# Refining a minibinder against a DUF5666 protein

The target is a DUF5666 domain-containing protein from the Rhizobium/Agrobacterium group.

Target sequence: MRIYLKTILSSLALAAIVGVSAPHDANAADRIRVHGTVENLDGDTLKIKDSDGRDIVVKIASGLKVLGVKNASAADIKAGDFVGIGSQPAAGGINSAVQVVIFPASMKGTGEGDRPWNVRPNGSMTNAAVANAVKDVNGQTVTLAYKGGERKVSIPDGTKIVALTPATREDLKPGAAVSAQGVDSGDQTLAADRLAVGLDGATPPM

Starting binder sequence: EEEEEEEEAIEKAWELFFGALFEDDDYMDEFFKKLNLFDDPEGRRKRRLYEDFFDEMFDSFVEKLNKN

Co-folded model of the target and the binder:
């Protein structure tokens, strides 16, 4: 479990090169991700149903990390918010958003910048503060301010928008979409230490 | 050189995170296939590196979200 090694892992990318982790090829093969819909949670036993209708038993590990995702709307994007926007080229020289993530205030500045994004041809991913938002006929246009630059992005009506939100195992309610990561224990059982859950009908990452 | 690889891994972790939020279930597997990271020793090393940074990013997000 790599619970608190943010600082060490920044250095550890360098340390992993020294061959200390050579036997860990088997550990990489042992980790799996599953996703599905929560059927129930009883103690530390979470039952989910995957997209093929299979029942997966997820044993929740001590120190489980739970990430929440909820649906959001264009009205939730305000000046001063920190957002991540995946966008692609559009007519008029202003990129058009494909997806928007709203980060909470506690995460302002996380991953700040503008970088290539290969989910779309010639796409860009911009993590930035919203300097201005102007409503238009078919959505809104935001001005994103980040270290090293500024960019305008059009956010059409209907653009998928989510917010990252606190979550706990209490959010693992029947019907919620869930994505779990951990070690395969056999017999359709997963020992999970990381879990993303969708709130209010949202689909979590994975 | 080492800082360049670390910066690349951080950028790949962000691509994985944003892709995973909005794309189909097999996005991560397709992502690694495009990078040819499955079958050779260098590919396996880079996959492990990118997964480690993705896990670190995930853990950091959970920590920041829960602190308010």
């Amino acid at each position: 479990m790599r619970i608190y090694l943010k600082t060490i892992l920044s250095s550890l990318a360098l340390a992993a090169i020294v061959g200390v982790s050579a036997p860990h090829d088997a550990n990489a093969a042992d980790r799996i991700r599953v996703h599905g819909t929560v059927e129930n949670l009883d103690g530390d036993t979470l039952k989910i149903k995957d997209s093929d209708g299979r029942d997966i038993v997820v044993k929740i590990a001590s120190g489980l990390k739970v990430l929440g995702v909820k649906n959001a709307s264009a009205a939730d994007i305000k000046a001063g918010d920190f957002v991540g926007i995946g966008s692609q080229p559009a007519a008029g020289g202003i990129n058009s958003a494909v997806q928007v993530v709203i980060f909470p205030a506690s995460m302002k500045g996380t991953g700040e910048g503008d970088r290539p994004w290969n989910v779309r041809p010639n796409g860009s991913m911009t993590n930035a503060a919203v300097a201005n938002a102007v409503k238009d006929v078919n959505g809104q246009t935001v001005t994103l301010a980040y270290k090293g630059g500024e960019r305008k992005v059009s956010i059409p009506d209907g653009t998928k928008i989510v917010a990252l939100t606190p979550a706990t195992r209490e959010d693992l309610k029947p019907g919620a979409a869930v994505s779990a990561q951990g070690v395969d224990s056999g017999d359709q059982t997963l020992a999970a230490d990381r879990l993303a859950v969708g709130l209010d009908g949202a689909t979590p990452p994975m | 050189e080492e800082e360049e690889e670390e910066e690349e891994a951080i950028e790949k972790a962000w691509e994985l995170f944003f892709g995973a939020l909005f794309e189909d279930d097999d996005y991560m597997d397709e992502f690694f296939k495009k990078l040819n990271l499955f079958d050779d020793p260098e590919g396996r090393r880079k996959r492990r590196l990118y997964e480690d940074f993705f896990d670190e990013m995930f853990d950091s997000f959970v920590e920041k979200l829960n602190k308010n």

All structures and binding effects here are computed, and none has been tested experimentally.

## Round 1: Phe17Tyr and Asp59Pro

Binder Phe17 rests on target Leu67 and Leu164, while binder Asp59 touches target Lys65 and forms a salt bridge with target Arg194. Owing to these swaps, the complex is predicted to weaken greatly, so the parent sequence stays.

No reliable binding arrangement emerges. Tyrosine may bury a hydroxyl among leucines, and proline removes a charge and tends to break helices. Either could be responsible.

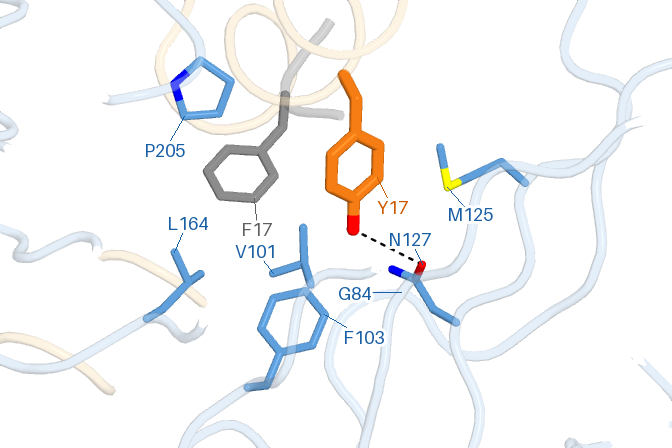
Phe17Tyr near target Phe103, Leu164 and Pro205, with the old side chain gray, the new one orange and target residues blue. Each close-up shows one of several predicted models, with close polar atoms joined by dashes; a bond that most other predictions lack is treated as absent in the text.

## Round 2: Glu5Ala and Leu21Asp

Binder Glu5 has no lasting target contact, and binder Leu21 lies against target Pro205. The modeled effect on the binder's hold is a drastic loosening, and both swaps are dropped.

The model cannot place this variant with confidence. Putting a charge into a hydrophobic contact at 21 is the likelier cause, though neither swap is tried alone.

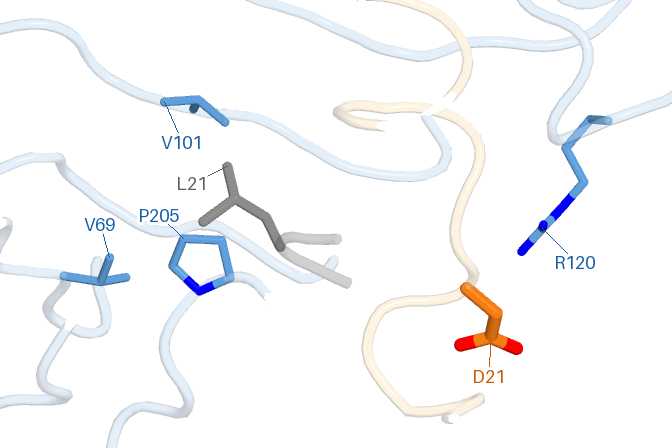
Leu21Asp, overlaid on the parent's pose, near target Val69, Val101 and Pro205.

## Round 3: Ala20Ser

Binder Ala20 shares a backbone-to-backbone hydrogen bond with target Met206. With serine included, the binder is expected to outbind the parent sequence, and it becomes the new parent.

Ser20 sits against target Pro205 and Met206 and hydrogen-bonds to the latter's backbone. Binder Phe54 also reaches that methionine. A small polar side chain probably suits this spot by offering a hydrogen bond with little added bulk.

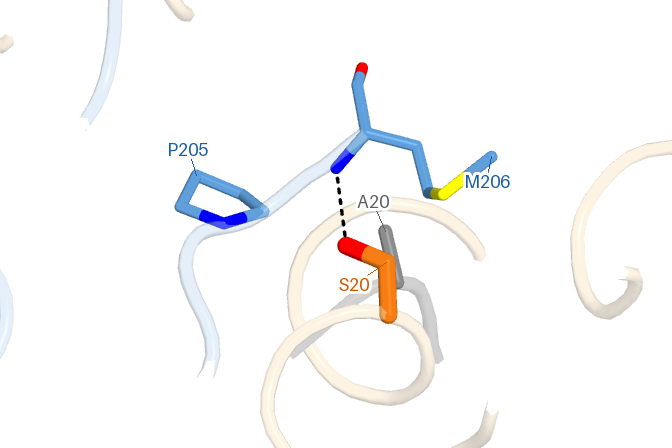
Ala20Ser beside target Pro205 and Met206.

## Round 4: Phe61Tyr

Binder Phe61 leans on target Met107 and Thr110. Carrying tyrosine, the binder is impaired in predicted binding, and phenylalanine stays.

Tyr61 touches the same two residues, so the contacts do not explain the loss. Its hydroxyl may give up water without finding a partner.

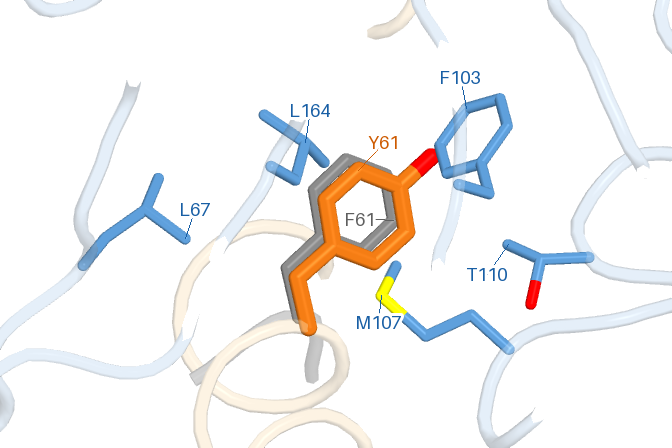
Phe61Tyr with target Met107 and Thr110.

## Round 5: Glu6Leu and Trp14Leu

Binder Glu6 makes no consistent target contact, while binder Trp14 covers target Phe103, Thr110, Gly111 and Met125. The short version for this pair: likely worse binding in the model, so it is set aside.

Binder Leu6 remains unengaged, and binder Leu14 trades the tryptophan's partners for target Val18. Binder Lys64 also loses a hydrogen bond to target Thr110. Reduced packing may matter in this combination, but the two swaps cannot be separated.

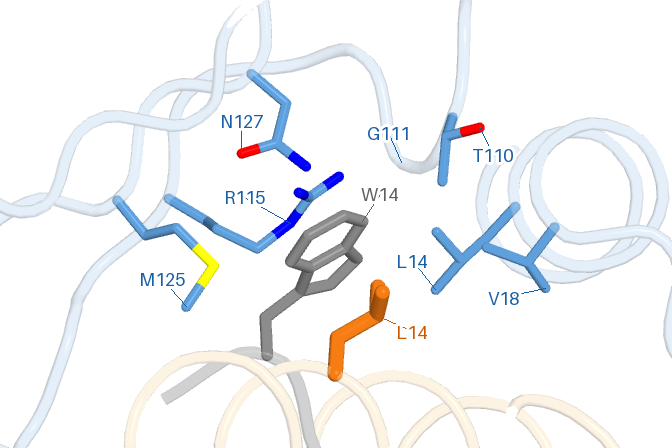
Trp14Leu near target Val18, Thr110, Gly111 and Met125.

## Round 6: Lys12His

Binder Lys12 only grazes target Asn118. The histidine variant's computed binding underperforms the parent sequence, which is retained.

His12 finds no regular partner, the binder shifts, and binder Glu15 hydrogen-bonds to target Asn118. These contacts leave the decline unexplained, although histidine's weaker helix preference could contribute.

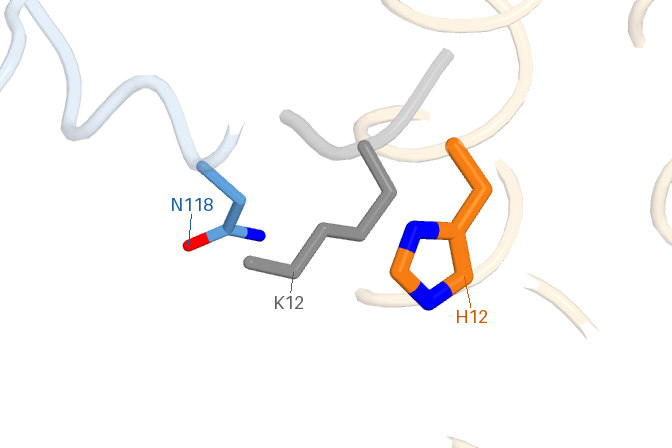
Lys12His near target Asn118.

## Round 7: Phe22Met

Binder Phe22 nestles against target Gln99, Val101, Lys160 and Val162. With methionine here, the modeled complex weakens, and the swap is discarded.

Met22 turns to target Trp117 and Val119 instead, and binder Leu21 loses target Val69. A flat, rigid ring seems to fill the original site better than a flexible chain.

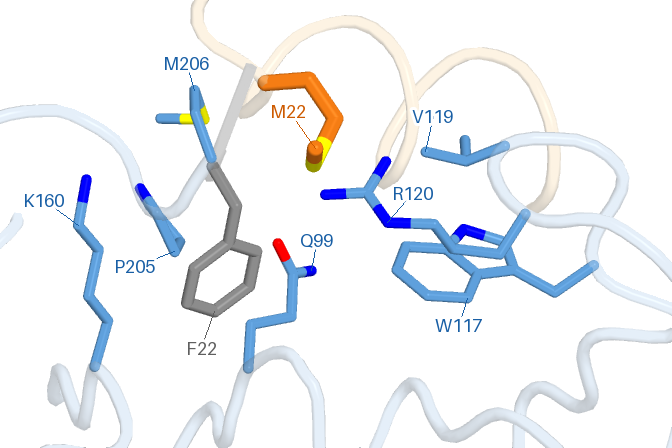
Phe22Met among target Gln99, Trp117, Val119 and Lys160.

## Round 8: Phe53Tyr and Leu65Phe

Binder Phe53 has no persistent target contact, while binder Leu65 fits among target Leu67, Pro104, Met107, Leu164, Thr165 and Pro166. The predicted hold becomes much looser, and neither swap is kept.

Tyr53 is still unengaged and Phe65 keeps the same neighbors, but the binder moves, and its Trp14, Leu21 and Val62 each lose a contact. The ring at 65 may be too bulky for the pocket, though Tyr53 could share the blame.

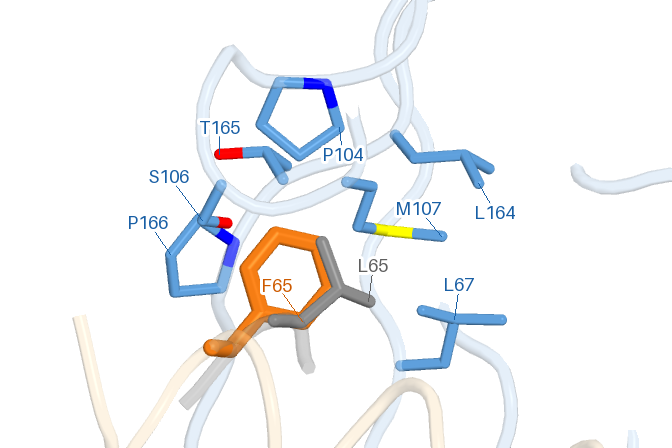
Leu65Phe amid target Leu67, Pro104, Met107, Leu164 and Pro166.

## Round 9: Lys64Ser

Binder Lys64 lies along target Met107 and hydrogen-bonds to target Thr110 and, through a backbone bond, to target Ser106. With serine included, the binder is expected to underperform the parent sequence, so lysine stays.

Ser64 bonds only to target Ser106, apparently too short to reach further. The binder shifts, gaining some contacts but losing others, including hydrogen bonds to target Gln99 and Gln181.

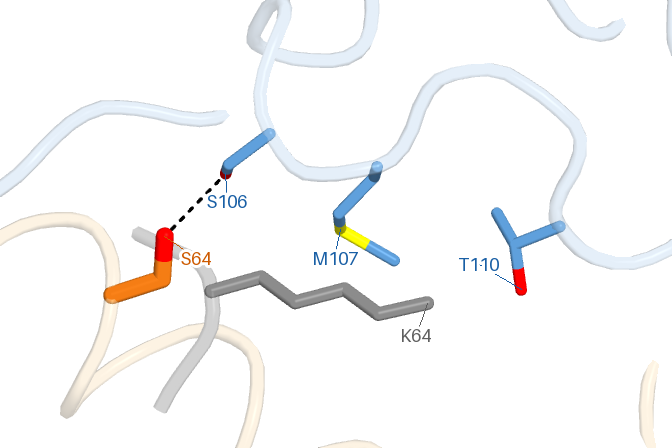
Lys64Ser beside target Ser106, Met107 and Thr110.

## Round 10: Trp14Leu, Gly19Glu and Phe54Tyr

Binder Trp14 covers the patch around target Phe103 and Met125, binder Gly19 brushes target Gln99, and binder Phe54 meets target Met206. Carrying all three swaps, the binder is improved in predicted binding and becomes the parent sequence.

Glu19 lies against target Trp117 and Val119, hydrogen-bonding to the tryptophan, and should favor a helix more than glycine does. Tyr54 adds a hydrogen bond to the backbone of target Met206. Binder Leu14 makes only glancing contacts. Since it also appears in round 5, the other two swaps may be compensating for it, but none is isolated.

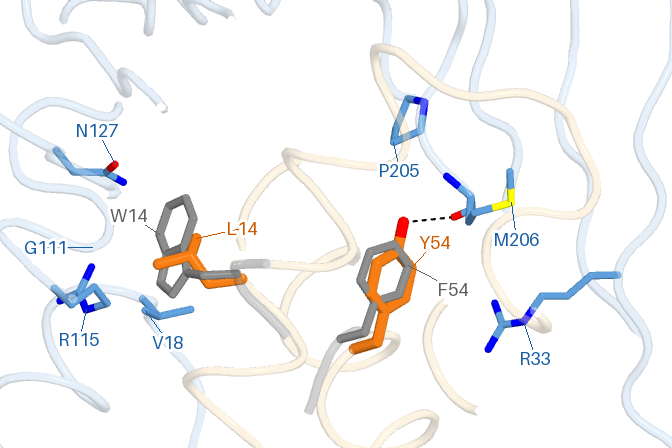
Trp14Leu and Phe54Tyr with target Gly111, Arg115, Asn127 and Met206.

## Round 11: Glu15Asn and Phe18Gln

Binder Glu15 skims target Pro116. Binder Phe18 rests on target Val101, Phe103 and Met125, with a backbone hydrogen bond to target Gln99. The short version: likely better binding by prediction, and both swaps join the parent sequence.

Asn15 hydrogen-bonds to target Arg115. Gln18 keeps the ring's three packing partners and now hydrogen-bonds to target Asn127, while binder Leu21 gains target Val162 and Pro204. Amides plausibly suit this mixed polar and hydrophobic surface, though the credit belongs to the pair.

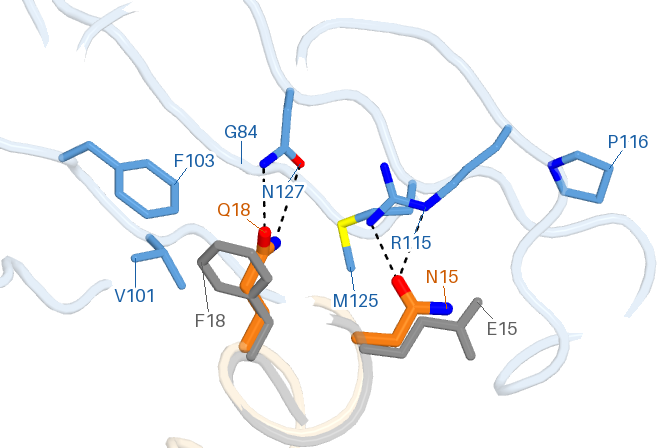
Phe18Gln and Glu15Asn with target Val101, Phe103, Arg115, Met125 and Asn127.

## Round 12: Phe17Met, Asp55Glu and Phe58Glu

Binder Phe17 touches target Leu67, Leu164 and Pro205, and binder Phe58 touches target Leu67, Arg194 and Ala196. Binder Asp55 forms salt bridges with target Arg33 and Arg194 and a hydrogen bond with target Gln181. The triple variant's computed binding falls far below the parent sequence, and it is rejected.

No dependable pose is found. Removing two rings from around target Leu67 and introducing a charge there may undo the hydrophobic core, while the longer acid at 55 could misalign its bridges.

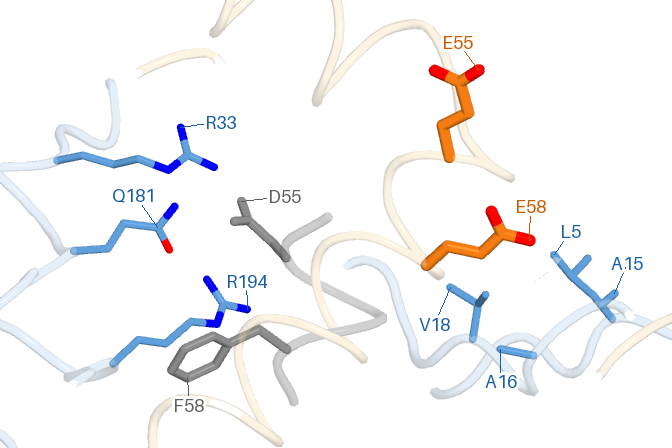
Phe58Glu and Asp55Glu, overlaid on the parent's pose, near target Arg33, Gln181 and Arg194.

## Round 13: Asp25Gly and Phe61Trp

Binder Asp25, in a loop, touches target His35, and binder Phe61 leans on target Met107 and Thr110. Owing to this pair, the complex is expected to weaken, so the parent sequence stands.

Gly25 hardly reaches the histidine, Trp61 finds no new partners, and binder Gln18 and Leu21 each lose a contact. As in round 4, a larger ring at 61 seems to offer nothing, but a floppier loop could also be at fault.

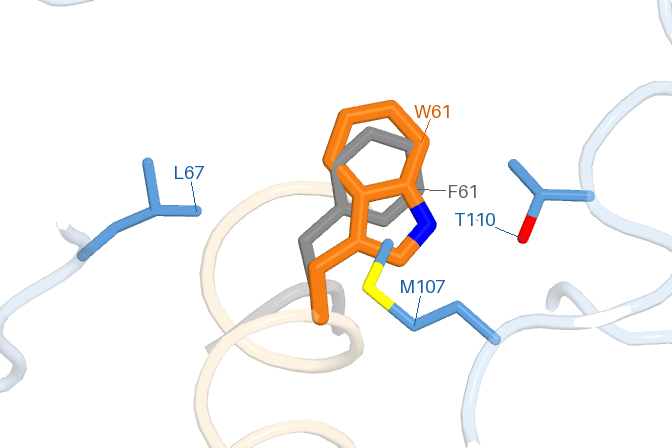
Phe61Trp near target Leu67, Met107 and Thr110.

## Round 14: Phe58Trp

Binder Phe58 sits against target Leu67, Arg194 and Ala196. With tryptophan, the predicted hold is neither clearly tighter nor looser, and phenylalanine stays.

Trp58 leaves target Leu67 and adds target Leu195, Pro205 and Met206, while binder Glu51 loses a salt bridge to target Arg33. Gains and losses appear to cancel.

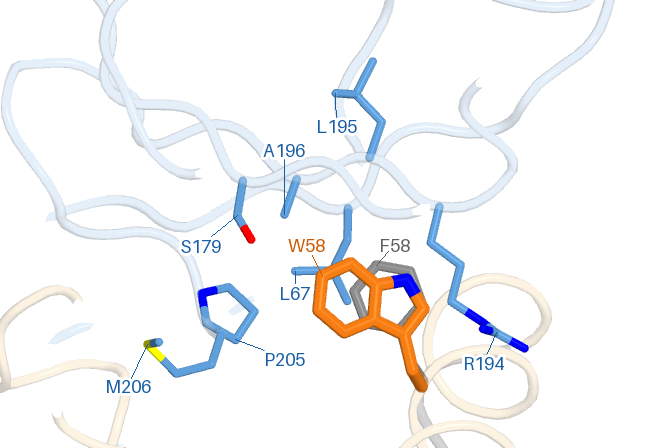
Phe58Trp among target Leu67, Arg194, Ala196, Pro205 and Met206.

## Round 15: Met28Leu

Binder Met28 contacts target Arg33 and Met206. With leucine included, the binder is expected to track the parent sequence closely, and the swap is not adopted.

The pose shifts, and binder Tyr27 and Leu28 form backbone hydrogen bonds with target Met206, while binder Ser20 and Tyr54 lose theirs. One set of bonds probably just replaces the other.

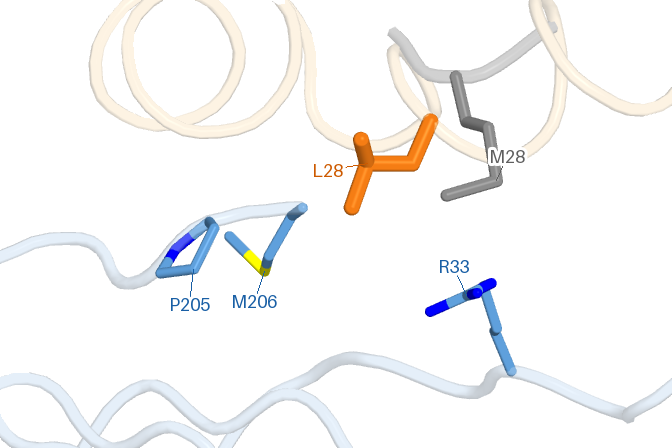
Met28Leu near target Arg33, Pro205 and Met206.

## The resulting design

The best design comes from round 11 and carries Trp14Leu, Glu15Asn, Phe18Gln, Gly19Glu, Ala20Ser and Phe54Tyr. It is predicted to bind far better than the starting binder, with a confidently modeled interface.

Final binder sequence: EEEEEEEEAIEKALNLFQESLFEDDDYMDEFFKKLNLFDDPEGRRKRRLYEDFYDEMFDSFVEKLNKN

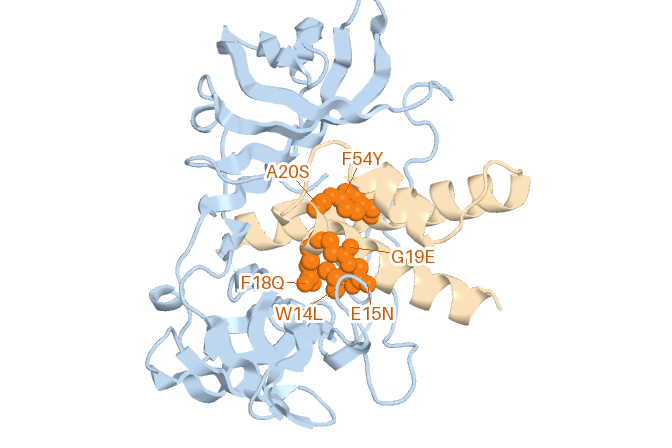
The final complex, with the target pale blue, the binder pale orange and side chains that differ from the start as orange spheres.

## What this target wants

The predictions favor a well-fitted hydrophobic core. Binder Phe17, Phe58, Val62 and Leu65 gather around target Leu67, binder Leu21 and Phe22 cover target Val101 and Val162, and binder Phe61 rests on target Met107. Phenylalanine is preferred at 22 and 61, while 58 also tolerates tryptophan.

Around that core, the models favor polar groups with a partner in reach. Binder Ser20 and Tyr54 bond to the backbone of target Met206, and binder Asn15, Gln18 and Glu19 bond to target Arg115, Asn127 and Trp117, respectively. Of these gains, only Ser20 is shown alone. The favored design also keeps binder Asp55 and Asp59 facing target Arg194, and lysines at binder positions 12 and 64.

The predictions argue against acids at binder positions 21 and 58, proline at 59, replacing Phe17 and enlarging Leu65, although each of these warnings rests on combined swaps.